# Mutating an antibody Fv against Cmr5

The target was Cmr5, a CRISPR type III-B protein from Desulfobacterales: MLKNQKYSDAVFFSINGLANEDKMTAKRYKSLCKRSGGIFRTVGLVQFVTFIEAKGKKEKHYAWLSEHLRTEMDKVGALKSKGTEDYLANIRRLNLPEYMQASRNMLTLLQWHKRIGEILIEGTADDTEGE

The starting heavy and light variable domains were: VH: EVQLVESGGGLVQPGGSLRLSCAASGFTDDSHQMHWVRQAPGKGLEWVAYIHPTFPETSYADSVKGRFTISADTSKNTAYLQMNSLRAEDTAVYYCARSFYDLEALLFFAFEYWGQGTLVTVSS VL: DIQMTQSPSSLSASVGDRVTITCRASQSVIFFLAWYQQKPGKAPKLLIYSASTLASGVPSRFSGSRSGTDFTLTISSLQPEDFATYYCQQQFRINRLTFGQGTKVEIK

Co-folded model of the target and the binder:
Amino acid sequence: MLKNQKYSDAVFFSINGLANEDKMTAKRYKSLCKRSGGIFRTVGLVQFVTFIEAKGKKEKHYAWLSEHLRTEMDKVGALKSKGTEDYLANIRRLNLPEYMQASRNMLTLLQWHKRIGEILIEGTADDTEGE
Amino acid sequence: EVQLVESGGGLVQPGGSLRLSCAASGFTDDSHQMHWVRQAPGKGLEWVAYIHPTFPETSYADSVKGRFTISADTSKNTAYLQMNSLRAEDTAVYYCARSFYDLEALLFFAFEYWGQGTLVTVSS
Amino acid sequence: DIQMTQSPSSLSASVGDRVTITCRASQSVIFFLAWYQQKPGKAPKLLIYSASTLASGVPSRFSGSRSGTDFTLTISSLQPEDFATYYCQQQFRINRLTFGQGTKVEIK
């Protein structure tokens, strides 16, 4: 399997799994996917994951993205985790080369989330509160 | 040349078991994603099971869940369908099919490749 | 599950006729819909994917279209080799695929 196909497949399965979920929340998730790469580039890996996790405690579409990215990072072999606490702890323990590689891998996943979210989730959220 | 070849069909009594194989050759990608689709005599197509070995991911139609198990040996480019507790309504030609998607192109998600089918008959 | 309802279940037509087969999805599948042709004793053959794109080697008399959850396969001028059964299939949920029940096209 090509490297890009492994990443796109992982993201496709995450977003395809939303097909039975709340349609309004799915539209908010789509909007979040469109913005997430920009947020990530601004704040970097640790702050991005912390931000998404914190927002996810109150907002379902952030919780979806947090869990999707954690499981995708594990599936593609970029960063192993058993849950949220293990995930954050492992990110904090990365040395500089590992941190840079994990950051590149996360950005690749976020780019696929934007693209696949555009394809698989119809419509737009009139409510942008979940940014 | 791209080929999918099913084998392992035959006659079996209700409650019995069979294992079908689908050997793939000539594919240039290594996704190894594979489906089983069946067709009862005189009836339409029914999707049965799916495997993506990389993650891994599997899924089953409700009619076979708990009785059938899909698996793959990626080193042999072969998928398997273990069929247990067979019933008369499982009588069908079983096809393997390869789905693909190319998210770069966003143009195709379909079974381009099918095997020739293998007949499973469940009868007393 | 996403149910795919085809109509008609069968039709009779003459060579040269324009034939239209429809397929309705019980919920949105976007453009993730394929059409297959199957002749007796043979595996299905892909005709159209992504709702409207012809598969390689498929004659241009075949076309597909989408309007919301309604999909149409059209054969502009039916040929003798087109007498077959046609199935639609959604691949929106790639781990839970569903087919329409089929439409048999017979010689009049």

The site was mostly helical, combining hydrophobic F12, F13, W112, I116, I119 and L120 with polar neighbours such as D9, N16, K75, R115 and E122. Numbering is sequential along each chain; antibody residues are marked heavy or light, and unmarked residues are the target's.

All structures and binding changes were computed by a model, not measured. Each mutant was compared with the parent sequence, meaning the best design up to that point.

## Heavy D30→E, heavy F55→D and light S28→V

This mutant was predicted to destabilize the complex severely and yielded no reliable structure. Heavy D30 had hydrogen-bonded to M1's backbone, light S28 to E122, and heavy F55 had rested against D9, A10, F13 and K75. Placing aspartate beside D9 and removing the serine hydroxyl were both plausible costs.

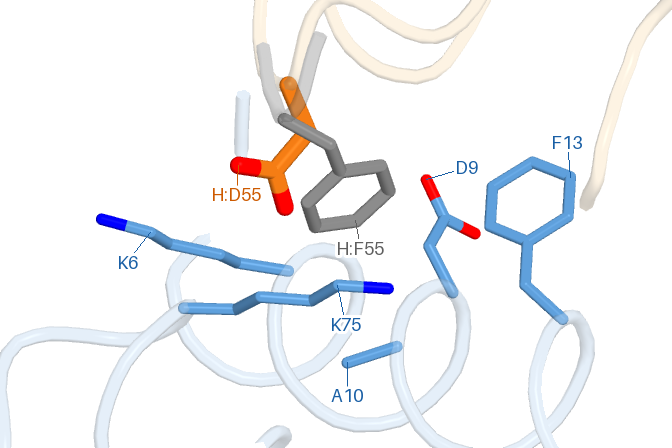
Heavy F55→D overlaid on the parent pose near D9, A10, F13 and K75, with the old side chain gray, the new orange and target residues blue. Here and below, any dashes link polar atoms that lie close in one sampled model; the discussion ignores those that don't recur across predictions.

## Heavy H52→L

Leucine here was predicted to destabilize the complex. The CDR-H2 histidine had touched F13 and hydrogen-bonded to D9. The mutant's pose was uncertain, but a leucine side chain could not have supplied that bond.

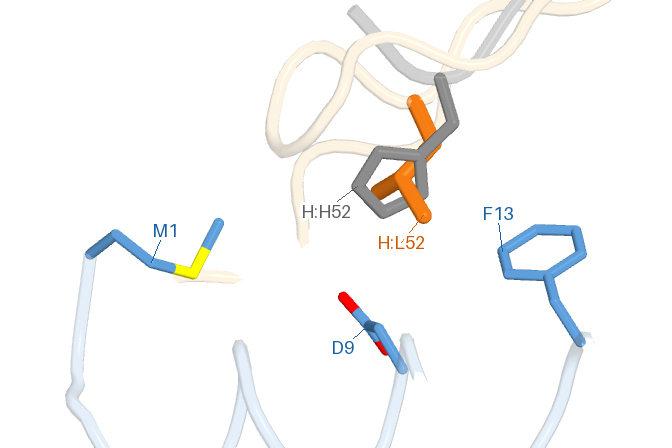
Heavy H52→L with M1, D9 and F13.

## Light F92→L

Predicted stability fell with this CDR-L3 mutation. The phenylalanine had lain against L120 while its backbone bonded to N16. No dependable pose emerged; the smaller leucine may have covered L120 less well.

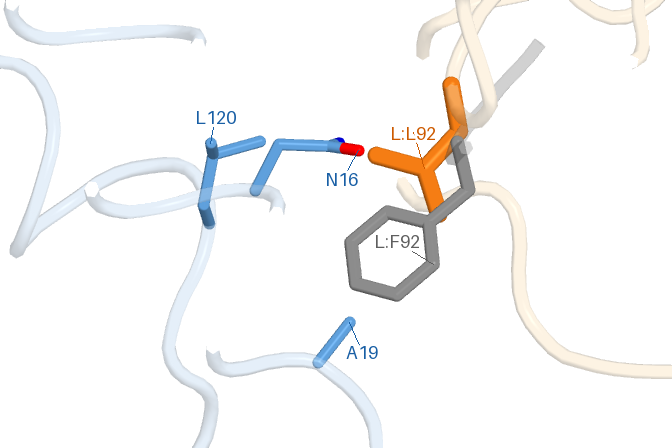
Light F92→L with N16, A19 and L120.

## Light N95→R

Arginine was predicted to stabilize the complex, and this mutant became the parent sequence. The CDR-L3 asparagine had made no lasting contact. Arginine reached F13, packing against it and hydrogen-bonding to its backbone, which probably explained the gain.

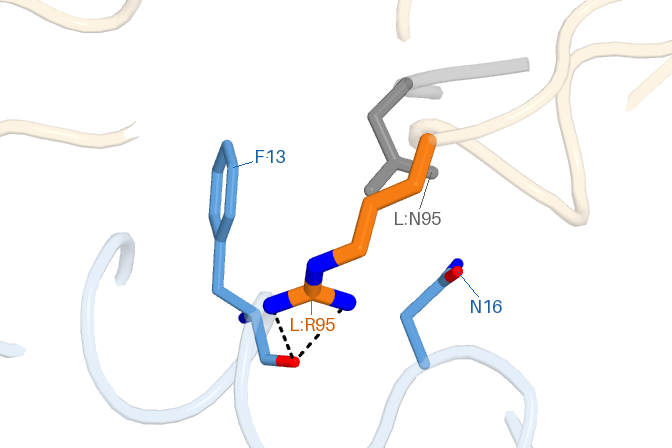
Light N95→R with F13 and N16.

## Heavy E104→Y and light I94→N

Together these were predicted to destabilize the complex greatly. Heavy E104 had formed a salt bridge with R115, and light I94 had nestled against F12, F13 and N16. With no trustworthy pose, the lost charge and lost hydrophobic surface both remained suspects.

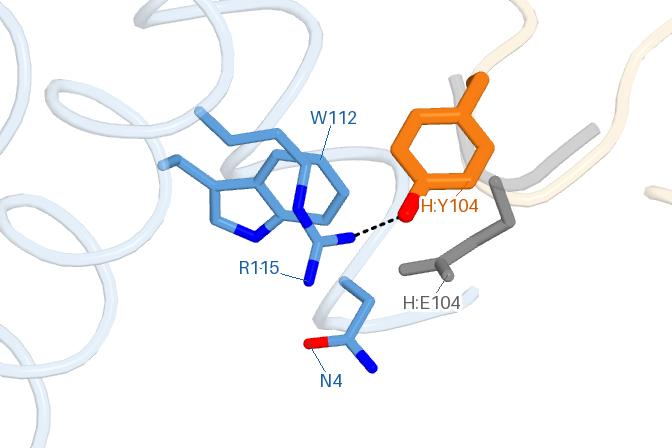
Heavy E104→Y with N4, W112 and R115.

## Heavy S31→D

This mutation left predicted stability essentially unchanged and was not kept. Neither serine nor aspartate at this CDR-H1 position engaged the target consistently.

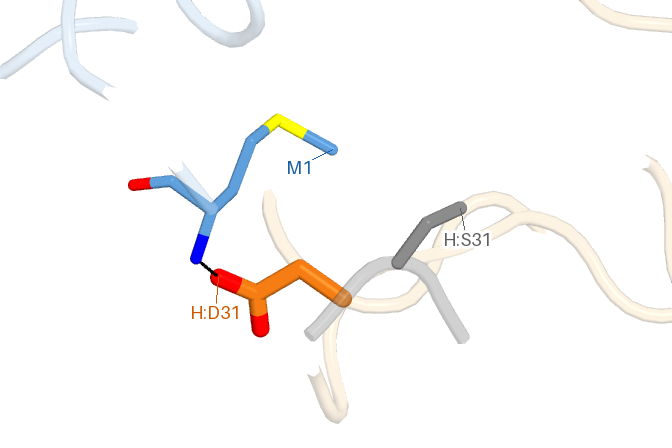
Heavy S31→D with M1.

## Heavy F55→I, light I30→Y and light R95→W

A large destabilization was predicted for this mutant, which could not be placed confidently. It altered heavy F55's packing around F13, light I30's against L120 and E122, and the arginine bonded to F13's backbone. Any of these changes in shape could have been responsible.

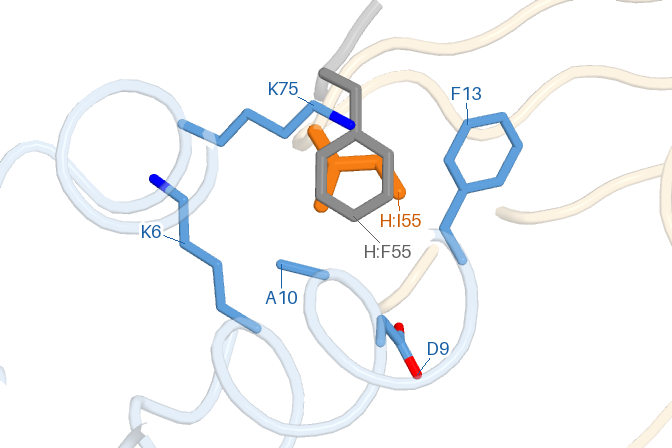
Heavy F55→I with D9, A10, F13 and K75.

## Heavy S31→D, heavy F55→L and heavy L103→I

These mutations were predicted to stabilize the complex and were carried forward. Heavy L55 kept the phenylalanine's partners, and heavy H52 added packing against D9. Heavy D31 now hydrogen-bonded to Q5, though near the like-charged D9.

Heavy I103 merely grazed S8 and R115, whereas the leucine had contacted F12 and I116; light F32 also lost F12. These mixed changes singled out no cause, and heavy S31→D alone had been neutral.

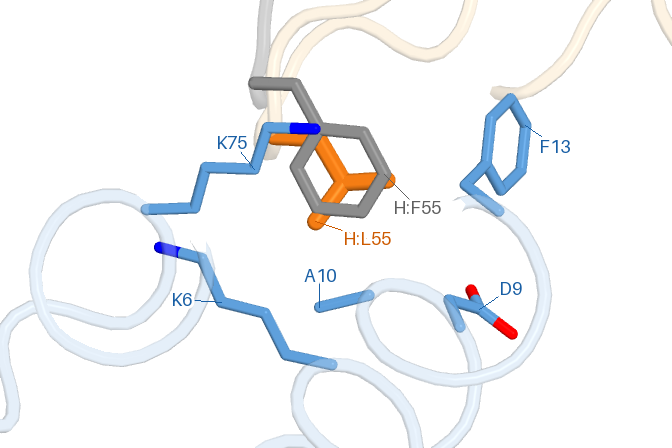
Heavy F55→L with D9, A10, F13 and K75.

## Heavy H52→Y and light I94→L

The pair was predicted to destabilize the complex. Heavy Y52 retained the hydrogen bond to D9 and packing with D9 and F13, while light L94 still met F12, F13 and N16. Heavy D31 even shed its unfavorable approach to D9, so the contacts left the loss unexplained.

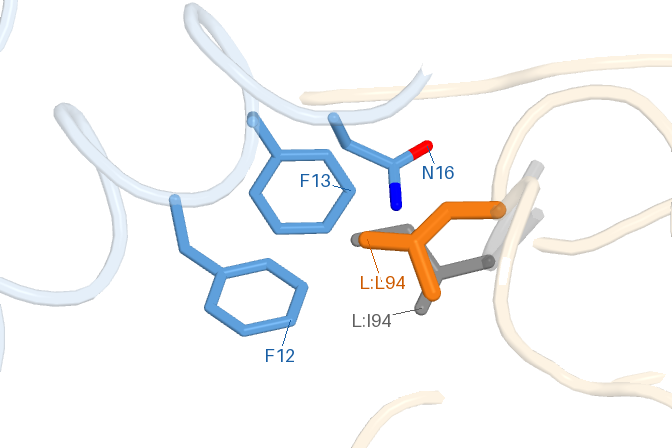
Light I94→L with F12, F13 and N16.

## Light F32→I

The model predicted a less stable complex with isoleucine. The CDR-L1 ring had covered I119 and L120, which the shorter side chain apparently could not reach. Heavy L106 also lost I119, and light Q27 its bond to N20. New packing on F12 by heavy Y101 and heavy I103 evidently did not compensate.

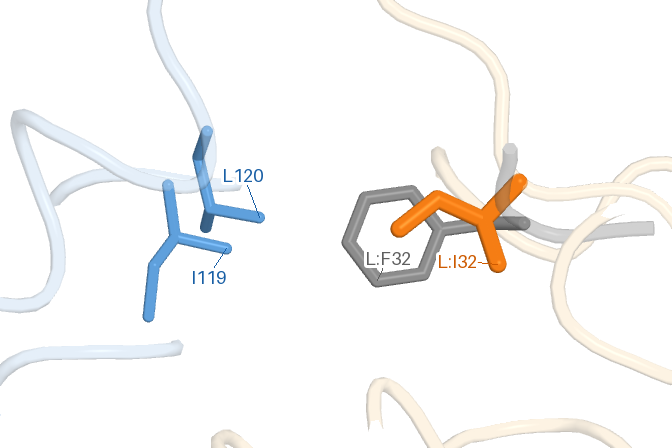
Light F32→I with I119 and L120.

## Heavy E104→D, heavy L107→I and light I94→R

This combination was predicted to be strongly destabilizing, and its pose was unresolved. In the parent sequence, heavy E104 had only brushed R115 and heavy L107 had no stable partner. Putting a charge where light I94 met F12 and F13 was therefore the likeliest cause, though it was not isolated.

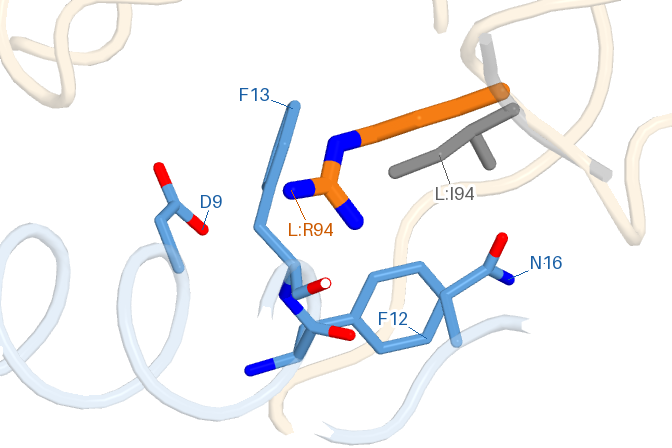
Light I94→R overlaid on the parent pose, with D9, F12, F13 and N16.

## Heavy I103→T

Threonine was predicted to make little difference to stability and was not retained. Unlike the loosely engaged CDR-H3 isoleucine, it hydrogen-bonded to S8 and D9 and packed against S8 and F12; light F31 also gained contact with I119. The cost of stripping water from polar groups may have offset the new bonds.

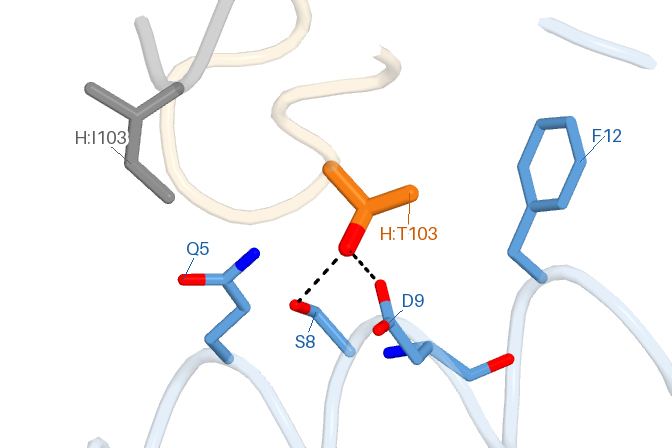
Heavy I103→T with Q5, S8, D9 and F12, the parent antibody overlaid on the mutant pose.

## Heavy Q33→N and heavy A105→M

These were predicted neither to stabilize nor to destabilize the complex appreciably, so the parent sequence stood. Heavy N33 lost a faint contact with D9, heavy M105 gained one with R115, and heavy L107 settled against F12. Both mutated positions appeared peripheral.

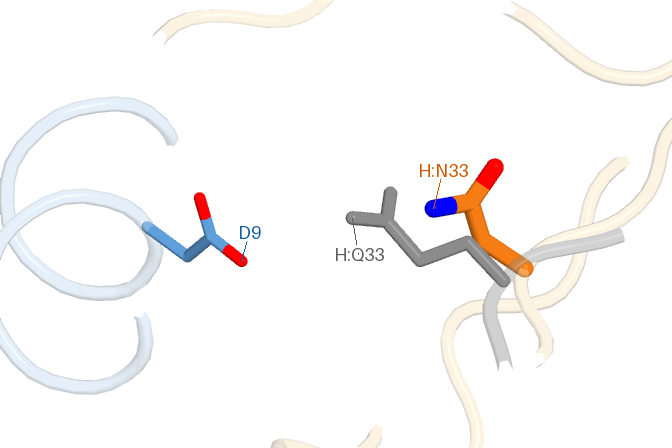
Heavy Q33→N with D9.

## Heavy L55→S, heavy Y101→L and light F32→R

Predicted stability dropped sharply for this mutant, which gave no credible pose. Heavy L55 had packed around A10 and F13, heavy Y101 had touched Q5 and bonded to S8, and light F32 had covered I119 and L120. Bringing polar side chains to both hydrophobic patches probably contributed.

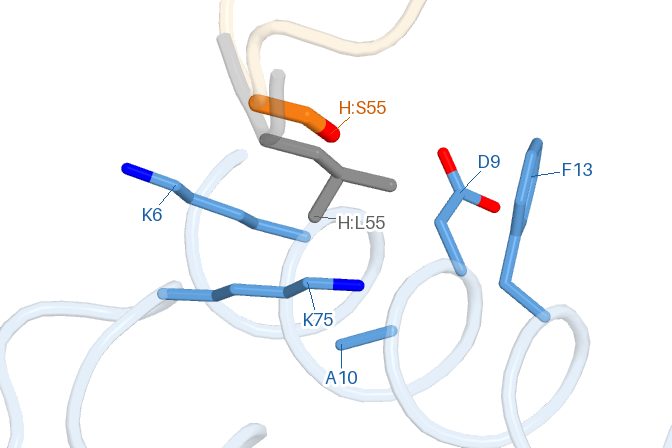
Heavy L55→S overlaid on the parent pose, with D9, A10, F13 and K75.

## Heavy L55→Y

Tyrosine alone was predicted to destabilize the complex severely, leaving the pose uncertain. Both leucine and phenylalanine had fitted among D9, A10, F13 and K75, which suggested that the added hydroxyl was crowded or poorly satisfied there.

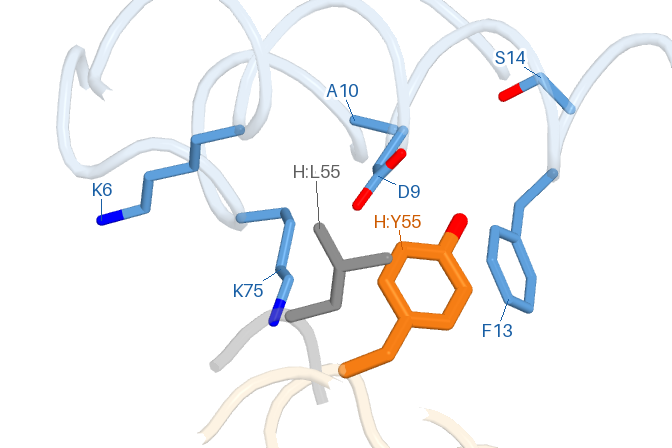
Heavy L55→Y with D9, A10, F13, S14 and K75.

## Heavy Y101→I and light I94→L

This pair was predicted to stabilize the complex and was kept. Heavy I101 gave up the tyrosine's bond to S8 but packed against D9, F12 and F13, its backbone bonding to Q5. Heavy F108 gained L120. Light L94 retained only F13, and light R95 lost its bond to F13's backbone. Better burial of the target's phenylalanines by CDR-H3 was a plausible explanation, although neither mutation was tested alone.

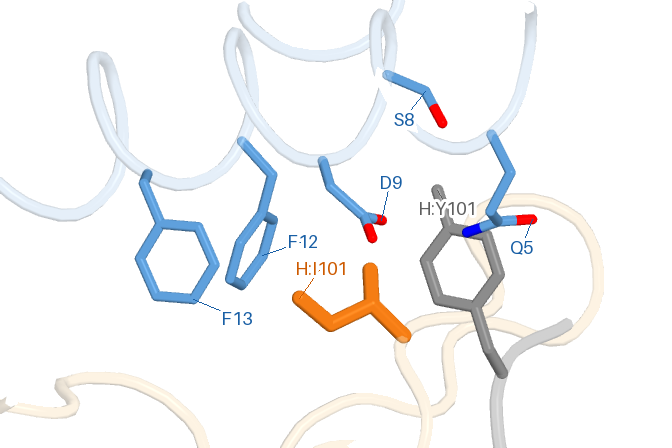
Heavy Y101→I with Q5, S8, D9, F12 and F13.

## The resulting design

The best design overall was: VH: EVQLVESGGGLVQPGGSLRLSCAASGFTDDDHQMHWVRQAPGKGLEWVAYIHPTLPETSYADSVKGRFTISADTSKNTAYLQMNSLRAEDTAVYYCARSFIDIEALLFFAFEYWGQGTLVTVSS VL: DIQMTQSPSSLSASVGDRVTITCRASQSVIFFLAWYQQKPGKAPKLLIYSASTLASGVPSRFSGSRSGTDFTLTISSLQPEDFATYYCQQQFRLRRLTFGQGTKVEIK

It carried heavy S31→D, F55→L, Y101→I and L103→I, with light I94→L and N95→R. Its complex was predicted to be far more stable than the starting one, with moderate confidence in the interface. Heavy I103 now lay against W112 and I116, while heavy D31 and light R95 were no longer among the main contacts.

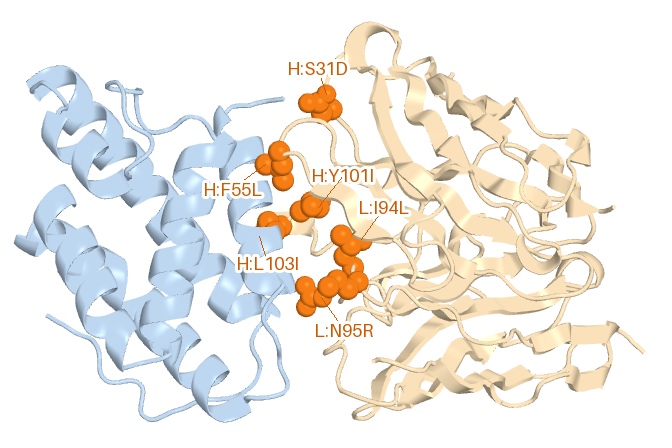
The whole final complex, with the target pale blue, the antibody pale orange and mutated side chains as orange spheres.

## What the predictions favored

The predictions favored hydrophobic cover over two patches. F12 and F13 were enclosed by heavy Y50, L55, I101, F108 and F109 and light L94. I119 and L120 were covered by heavy L106 and F108 and light I30, F32 and F92, with phenylalanine preferred to a smaller aliphatic residue at light 32 and 92.

Around these patches, the favored design paired heavy H52 with D9, heavy E57 with K75, heavy E104 with R115, and light S28 and R66 with E122. Arginine was preferred to asparagine at light 95, while extra hydrogen bonds at heavy 103 brought no predicted gain.

The clearest things to avoid were tyrosine at heavy 55, where leucine or phenylalanine fitted, and leucine at heavy 52. Polar or charged residues at heavy 55, light 32 and light 94 also fared badly in the predictions, though only alongside other mutations.